Antibody side-chain replacements against a bacterial helix-turn-helix protein

A lysine near the end of a helix, just ahead of a short loop, was the landmark of this site on a putative bacterial helix-turn-helix transcriptional regulator. All structures and binding changes here came from computation, not experiment.

Target sequence: MIKVKLRQAMQAFSGKTGEKVTYNEIAEKTGLSKSTLEAIGSRQDYNTTLATINSLCKFFECDVSDLLEYTKE

Starting antibody Fv: VH: QVQLVQSGAEVKKPGASVKVSCKAFGYTFTITAIHWVRQAPGQGLEWVGWISLKWGKTNYAQKFQGRVTMTRDTSISTAYMELSRLRSDDTAVYYCARASRNKNFNLGFAYWGQGTMVTVSS VL: DIQMTQSPSSVSASVGDRVTIACRASQSISNKLNWYQQRPGKAPQLLIYAASNLESGVPSRFSGSGSGTDFTLTINSLQPEDFATYYCQQYVGLIWTFGGGTKLEIK

The predicted pose of the binder on its target:
Amino acid sequence: MIKVKLRQAMQAFSGKTGEKVTYNEIAEKTGLSKSTLEAIGSRQDYNTTLATINSLCKFFECDVSDLLEYTKE
Amino acid sequence: QVQLVQSGAEVKKPGASVKVSCKAFGYTFTITAIHWVRQAPGQGLEWVGWISLKWGKTNYAQKFQGRVTMTRDTSISTAYMELSRLRSDDTAVYYCARASRNKNFNLGFAYWGQGTMVTVSS
Amino acid sequence: DIQMTQSPSSVSASVGDRVTIACRASQSISNKLNWYQQRPGKAPQLLIYAASNLESGVPSRFSGSGSGTDFTLTINSLQPEDFATYYCQQYVGLIWTFGGGTKLEIK
Repeated sequence: MIKVKLRQAMQAFSGKTGEKVTYNEIAEKTGLSKSTLEAIGSRQDYNTTLATINSLCKFFECDVSDLLEYTKE
Repeated sequence: QVQLVQSGAEVKKPGASVKVSCKAFGYTFTITAIHWVRQAPGQGLEWVGWISLKWGKTNYAQKFQGRVTMTRDTSISTAYMELSRLRSDDTAVYYCARASRNKNFNLGFAYWGQGTMVTVSS
Repeated sequence: DIQMTQSPSSVSASVGDRVTIACRASQSISNKLNWYQQRPGKAPQLLIYAASNLESGVPSRFSGSGSGTDFTLTINSLQPEDFATYYCQQYVGLIWTFGGGTKLEIK
């Protein structure tokens, strides 16, 4: 299973910037919908796009390997 | 490679203010904050606060609230810490530090300035 | 602010010894804890982040463990360069704090 560590990325972002980041702020800066972000943050089986992952990596200034986790079984 | 270079040592009298600078080299303009940490002679590390270099947002430890002001100049990638109403117990080395790069969500201070000695004496 | 208590404040040990340093938080900090080494006259260096992860370039004789309020740093088979002061530091929320330090001295 591939998991998007969105909530962990948001927590690290707040620790790097001194600002609490919300789904609204991510949506505003990335152009992603809030409902898409909520789905990614709450559902392990949510189907998303590489374009979305690219947008999140750019916003968080992180690598794909930090944002995605592959767990066998 | 990231380098943090601080301004030189300062000698101040009680009641004065001091402003220490921290210039970043090899540092892509990013959202990562600059932290300030001090260490009195023979004493431990004390976190003073942080400033977001990009946005200027600040957070200060309660002990320093009202006496410390952190600013930055984004055009020269420089952060500043000003401490006012100095007392003899403010004598310390003041470090700037940056959280690690954006890998593995690592928030440890991987990059440190060389330190600035501030001496407060009558 | 969250208080961090380190123990012991100092320890004497010999090259080759195993040393354990404790850090306790005044409230749960999950795994949001870093460890630093500081040699005399030098700036601190990051050893461990998020309680148990070794920073790049740190020797494998260093390890960290714990979660919640109780954390430990372990140094297996001390080397001469390990005689230094060690600090824990929490990073929960917007206000960060260091422990008081543990000085590791040669016996």

Numbering runs sequentially along each chain. Antibody residues are marked VH or VL, and unmarked ones belong to the target.

1. The first design changed VH Ser52 to Gln in CDR-H2. The serine's contacts were unknown because the starting antibody could not be placed reliably. With this replacement, predicted engagement was impaired. The variant's placement was also uncertain, leaving no structural explanation, and the serine stayed.

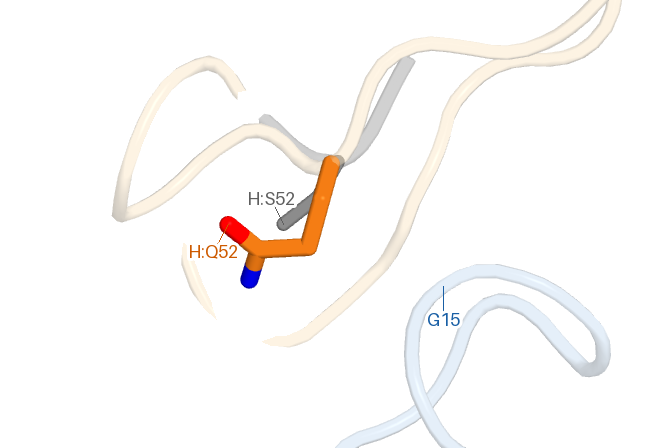
VH Ser52 to Gln near target Gly15, with the old side chain gray, the new one orange and target residues blue. Only one of the repeated predictions is pictured each time, with dashes for its possible hydrogen bonds; the discussion ignores those that don't recur across predictions.

2. VL Leu94 to Phe altered CDR-L3, where the leucine's partners were likewise unknown. Once it was made, the modelled interaction strengthened, and this became the best design so far. The phenylalanine lay against Ser14, Gly18, Glu19 and Lys20, suggesting that a broad ring helped seat the antibody where helix meets loop.

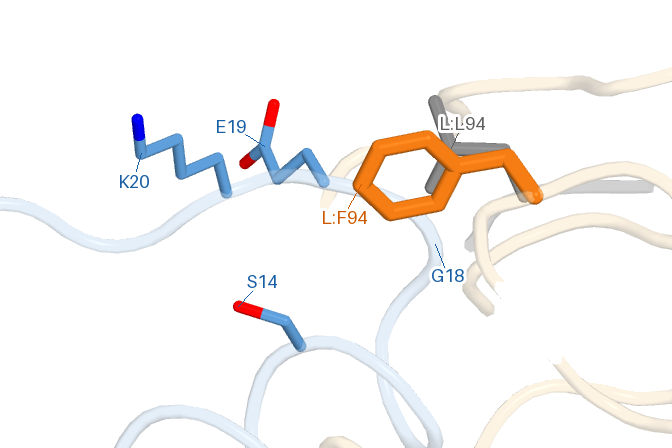
VL Leu94 to Phe with target Ser14, Gly18, Glu19 and Lys20.

3. VH Leu107 to Phe changed a CDR-H3 residue resting on Gly15 and Lys16. The variant was predicted to bind far less strongly than the best design so far. It had no dependable pose, so crowding of the helix by the rigid ring was only a guess.

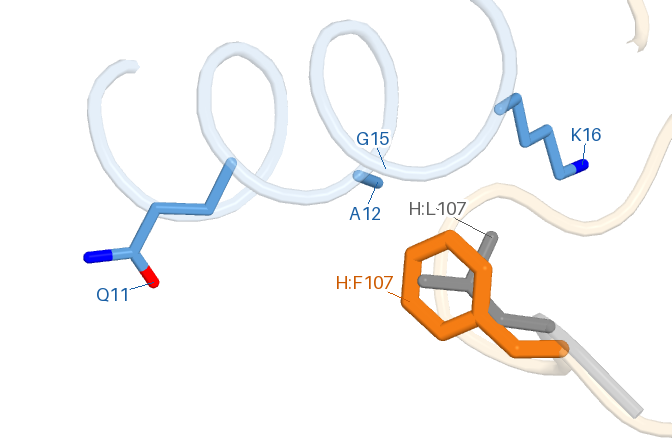
VH Leu107 to Phe with target Gln11, Ala12, Gly15 and Lys16.

4. VH Ser52 to Leu replaced a serine that now just grazed Thr17. Much weaker binding was expected for this design. Its placement was unresolved, but leucine, like glutamine, may have needed more room than the position offered.

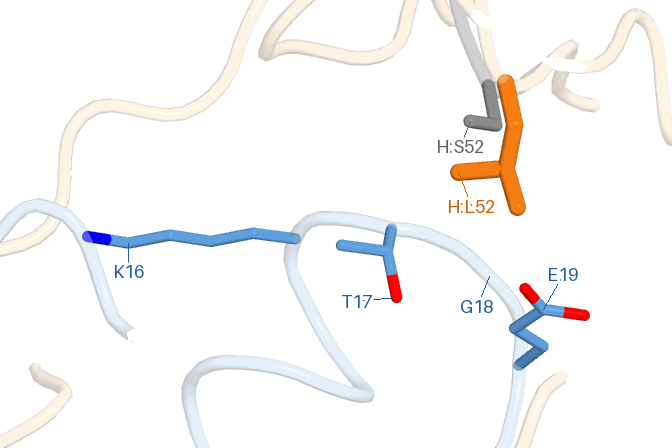
VH Ser52 to Leu with target Lys16, Thr17, Gly18 and Glu19.

5. VH Ile31 to Glu changed a CDR-H1 side chain touching Phe13, Thr17 and Glu61. In computed binding, the variant was impaired. No trustworthy contacts emerged, though an acid would plausibly be unwelcome beside an aromatic ring and another glutamate.

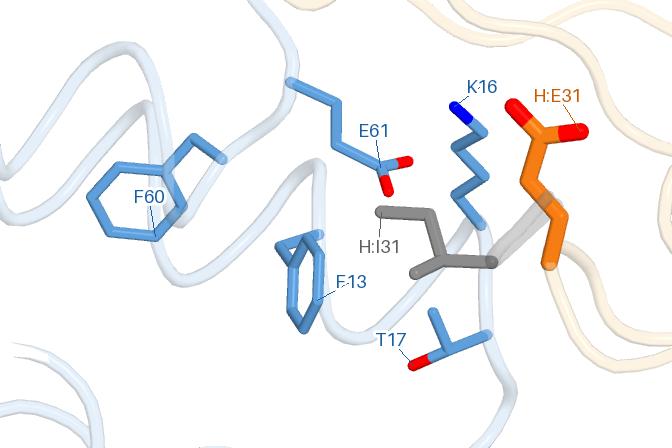
VH Ile31 to Glu with target Phe13, Thr17 and Glu61.

6. Next came VH Trp55 to Arg in CDR-H2, where the indole had leaned on Phe13 and Thr17. The prediction was greatly enhanced binding, and the replacement was kept. The arginine met Glu19 through packing, a salt bridge and a hydrogen bond from its own backbone. VH Ser52 gained hydrogen bonds to Glu19 and the Thr17 backbone, and VH Ala33 reached Thr17, while VH Trp50 left Lys16. Removing the indole probably let CDR-H2 settle against the target loop.

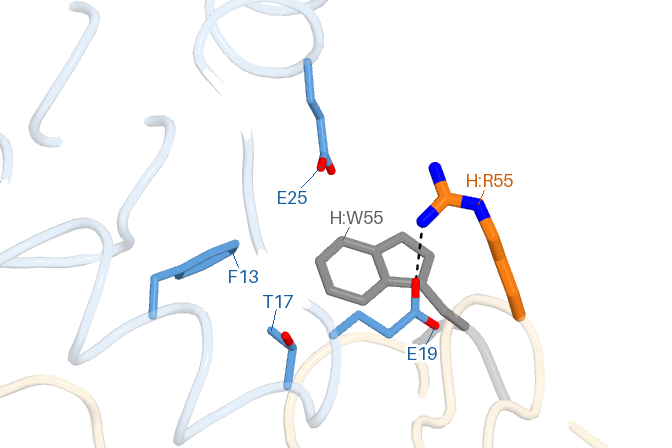
VH Trp55 to Arg with target Phe13, Thr17, Glu19 and Glu25.

7. VL Phe94 to Gln exchanged the ring lying across Ser14, Gly18, Glu19 and Lys20 for an amide. With this replacement, predicted engagement was severely impaired. Glutamine found no lasting partner, and contacts from VH Ser52 to Thr17, VH Lys57 to Glu19 and VL Trp96 to Gly15 disappeared. The ring apparently steadied its neighbors too.

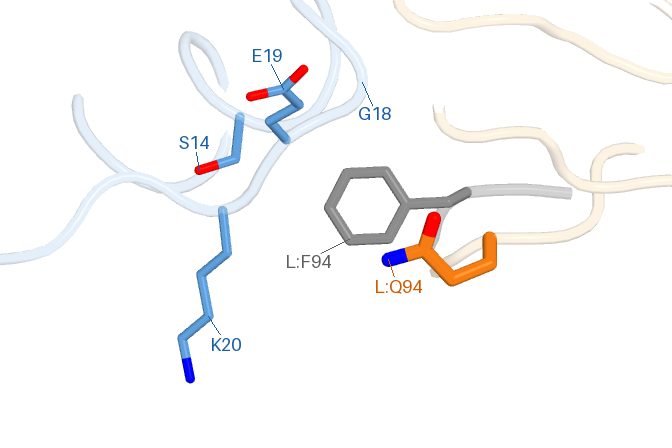
VL Phe94 to Gln with target Ser14, Gly18, Glu19 and Lys20.

8. VH Thr32 to Phe enlarged a CDR-H1 residue touching Lys16. Once it was made, the modelled interaction stayed about level, and threonine was retained. The ring also touched Lys16, seemingly adding little. VH Arg55 took over a salt bridge to Glu25 from VH Lys54, which now sat near the like-charged Lys29, and VL Trp96 lost Gly15.

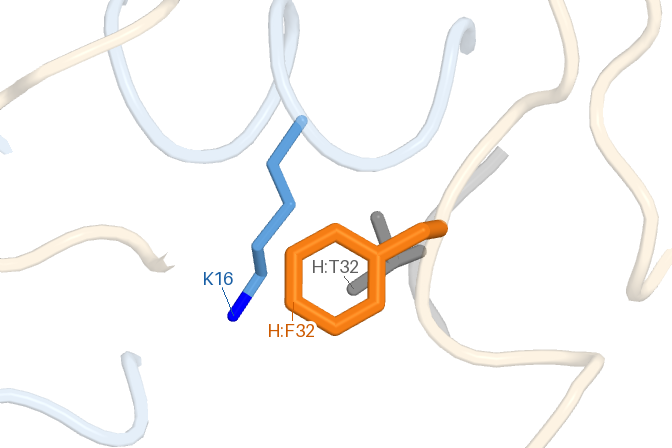
VH Thr32 to Phe with target Lys16.

9. VH Arg55 to Gln neutralized the residue paired with Glu19. The variant was predicted to bind about as strongly as the best design so far, which kept its arginine. Glutamine preserved the packing and backbone hydrogen bond and made another hydrogen bond to Glu19, although VH Ser52 lost its bond to Thr17. The salt bridge therefore looked dispensable.

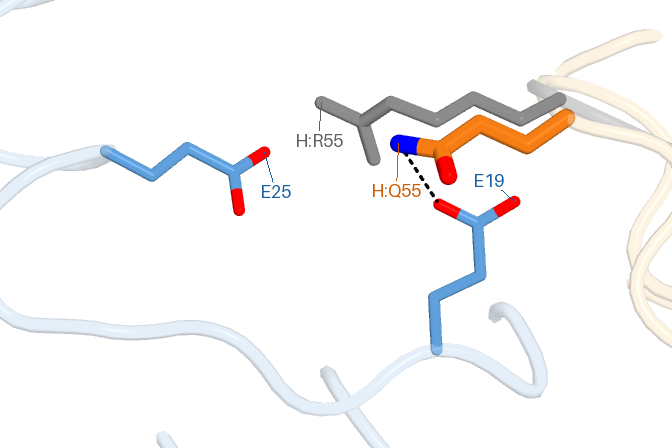
VH Arg55 to Gln with target Glu19 and Glu25.

10. VH Asn104 to Leu changed a CDR-H3 residue whose backbone hydrogen-bonded to Asp66. Stronger binding was expected, and the replacement was carried forward. Leucine kept that bond while nestling against Ala9, Ala12, Phe13, Cys62 and Asp66. The backbones of VH Ser100, VH Lys103 and VH Asn106 gained hydrogen bonds to Lys16, whereas VH Thr32 left Lys16 and VH Asn102 released the Phe60 backbone. Covering this largely nonpolar patch probably also arranged CDR-H3 around the lysine.

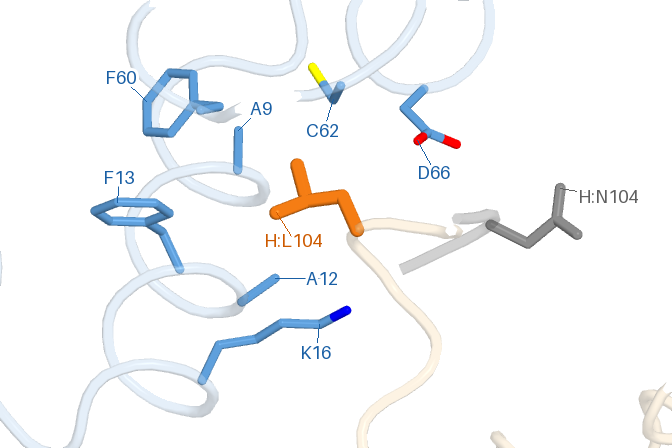
VH Asn104 to Leu with target Ala9, Ala12, Phe13, Lys16, Cys62 and Asp66.

11. VH Ser52 to Tyr replaced a serine that by now touched Gly18 and hydrogen-bonded to Glu19 and the Thr17 backbone. In computed binding, the variant was badly impaired. Tyrosine merely rested on Thr17, VH Lys54 lost its salt bridge, and VH Arg55 lost its backbone bond to Glu19 and approached Lys29. The ring likely pushed CDR-H2 out of place, consistent with the other large residues tried here.

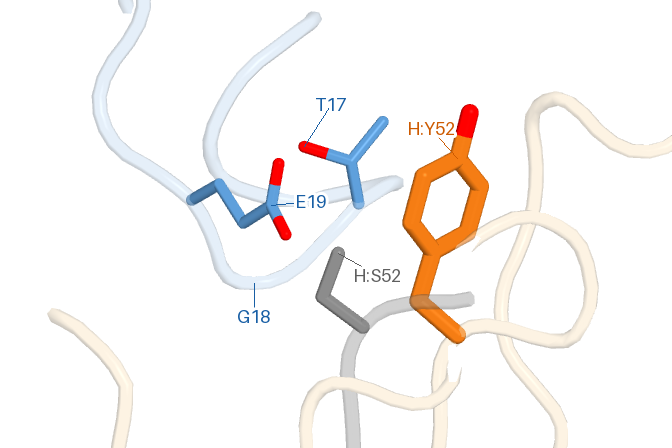
VH Ser52 to Tyr with target Thr17, Gly18 and Glu19.

12. Next was VH Ile31 to Arg, where isoleucine lay against Phe13 and Glu61. The prediction was essentially unchanged binding, so isoleucine stayed. Arginine still touched Phe13 and hydrogen-bonded to the Phe59 backbone, while VH Ser52 lost its bond to Thr17. Its long aliphatic stem may have stood in for isoleucine without bringing glutamate's negative charge.

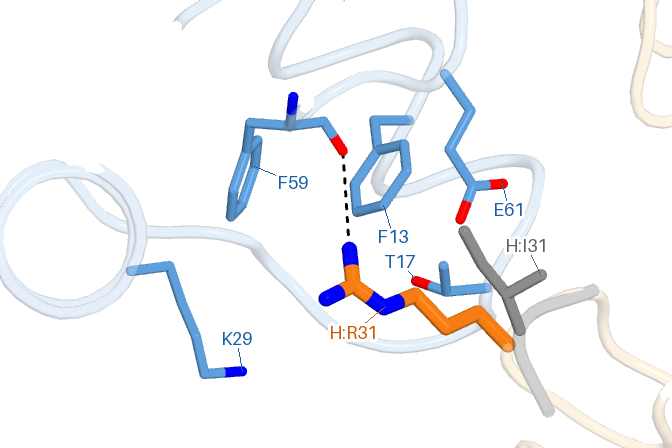
VH Ile31 to Arg with target Phe13, Phe59 and Glu61.

13. VH Arg55 to Ser shortened the side chain salt-bridged to Glu19. With this replacement, predicted engagement was roughly preserved, and arginine again stayed. Serine kept the backbone bond and added a hydrogen bond to Glu19, though VH Ser52 slipped off Gly18. Since Arg, Gln and Ser performed alike, their advantage over tryptophan probably came from fit and hydrogen bonding more than charge.

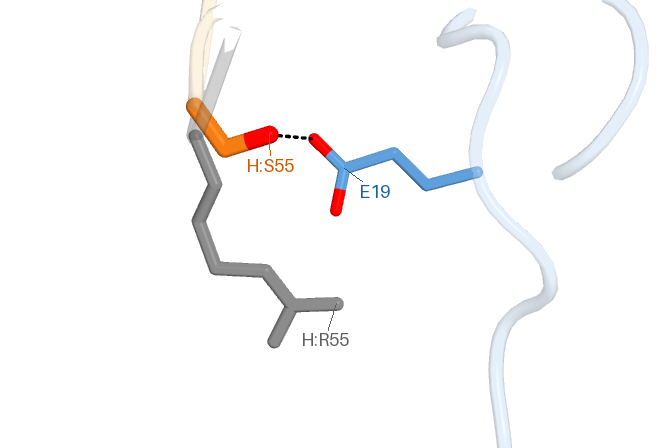
VH Arg55 to Ser with target Glu19.

14. VH Ala33 to Asp changed a CDR-H1 residue that touched Thr17 and shared a backbone-to-backbone hydrogen bond with Lys16. Once it was made, the modelled interaction was sharply undermined. Aspartate only packed against Lys16, and VH Ser52 lost Gly18 and Glu19, although VH Arg55 gained a salt bridge to Glu25. This spot seemed too tight for a carboxylate, even beside a lysine.

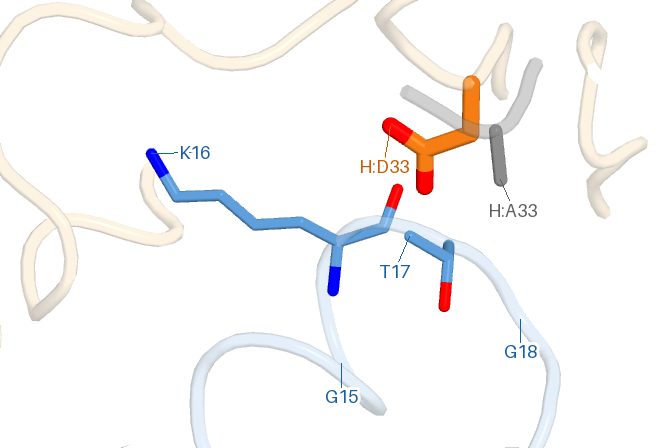
VH Ala33 to Asp with target Gly15, Lys16, Thr17 and Gly18.

15. VL Trp96 to Asn replaced a CDR-L3 ring lying on Gly15. The variant was predicted to bind less strongly than the best design so far. Asparagine made no persistent contact, VH Trp50 lost Gly15, and VH Ala33 and VH Ser52 lost contacts with Thr17, while VH Thr32 and VH Ala99 picked up Lys16. Glycine leaves the helix backbone exposed, and asparagine was presumably too short to cover it.

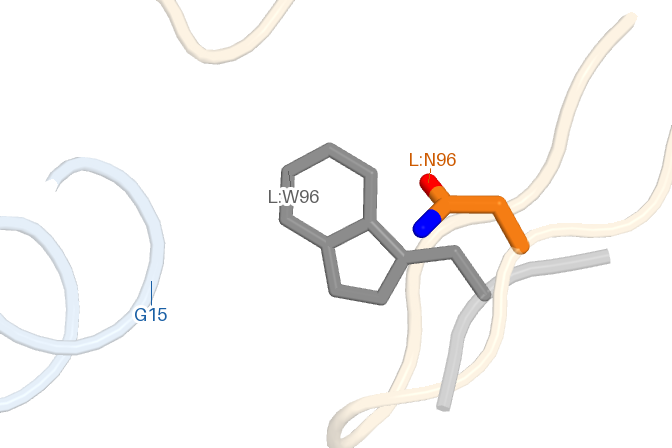
VL Trp96 to Asn with target Gly15.

The best design overall combined VL Leu94 to Phe, VH Trp55 to Arg and VH Asn104 to Leu. Its predicted binding was far better than the starting antibody's, with a confidently modelled interface.

Final sequence: VH: QVQLVQSGAEVKKPGASVKVSCKAFGYTFTITAIHWVRQAPGQGLEWVGWISLKRGKTNYAQKFQGRVTMTRDTSISTAYMELSRLRSDDTAVYYCARASRNKLFNLGFAYWGQGTMVTVSS VL: DIQMTQSPSSVSASVGDRVTIACRASQSISNKLNWYQQRPGKAPQLLIYAASNLESGVPSRFSGSGSGTDFTLTINSLQPEDFATYYCQQYVGFIWTFGGGTKLEIK

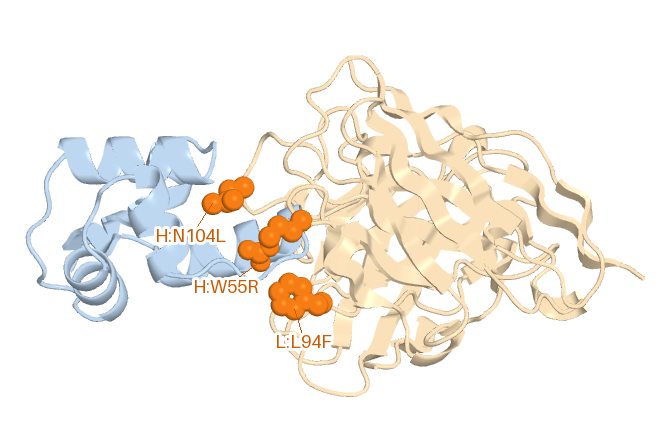
The final complex, with the target pale blue, the antibody pale orange and side chains that differ from the start as orange spheres.

For this target, the predictions favored nonpolar cover along the helix and into the loop: leucine at VH 104 against Ala9, Ala12 and Phe13, leucine at VH 107 and tryptophan at VL 96 over Gly15, and phenylalanine at VL 94 across Ser14 and the loop. Lys16 was held by backbone hydrogen bonds from CDR-H3 and VH Ala33. VH Phe105 added helix packing, and VH Lys54 and VH Arg101 paired with Glu25 and Glu61, but those positions went untested.

Near Thr17 and Glu19, the predictions favored a small alanine at VH 33, serine at VH 52, and a polar residue, not necessarily charged, at VH 55. VH 31 accepted Ile or Arg, and VH 32 accepted Thr or Phe. They disfavored acids at VH 31 and VH 33, bulk at VH 52, tryptophan at VH 55, phenylalanine at VH 107, and amides in place of the rings at VL 94 and VL 96.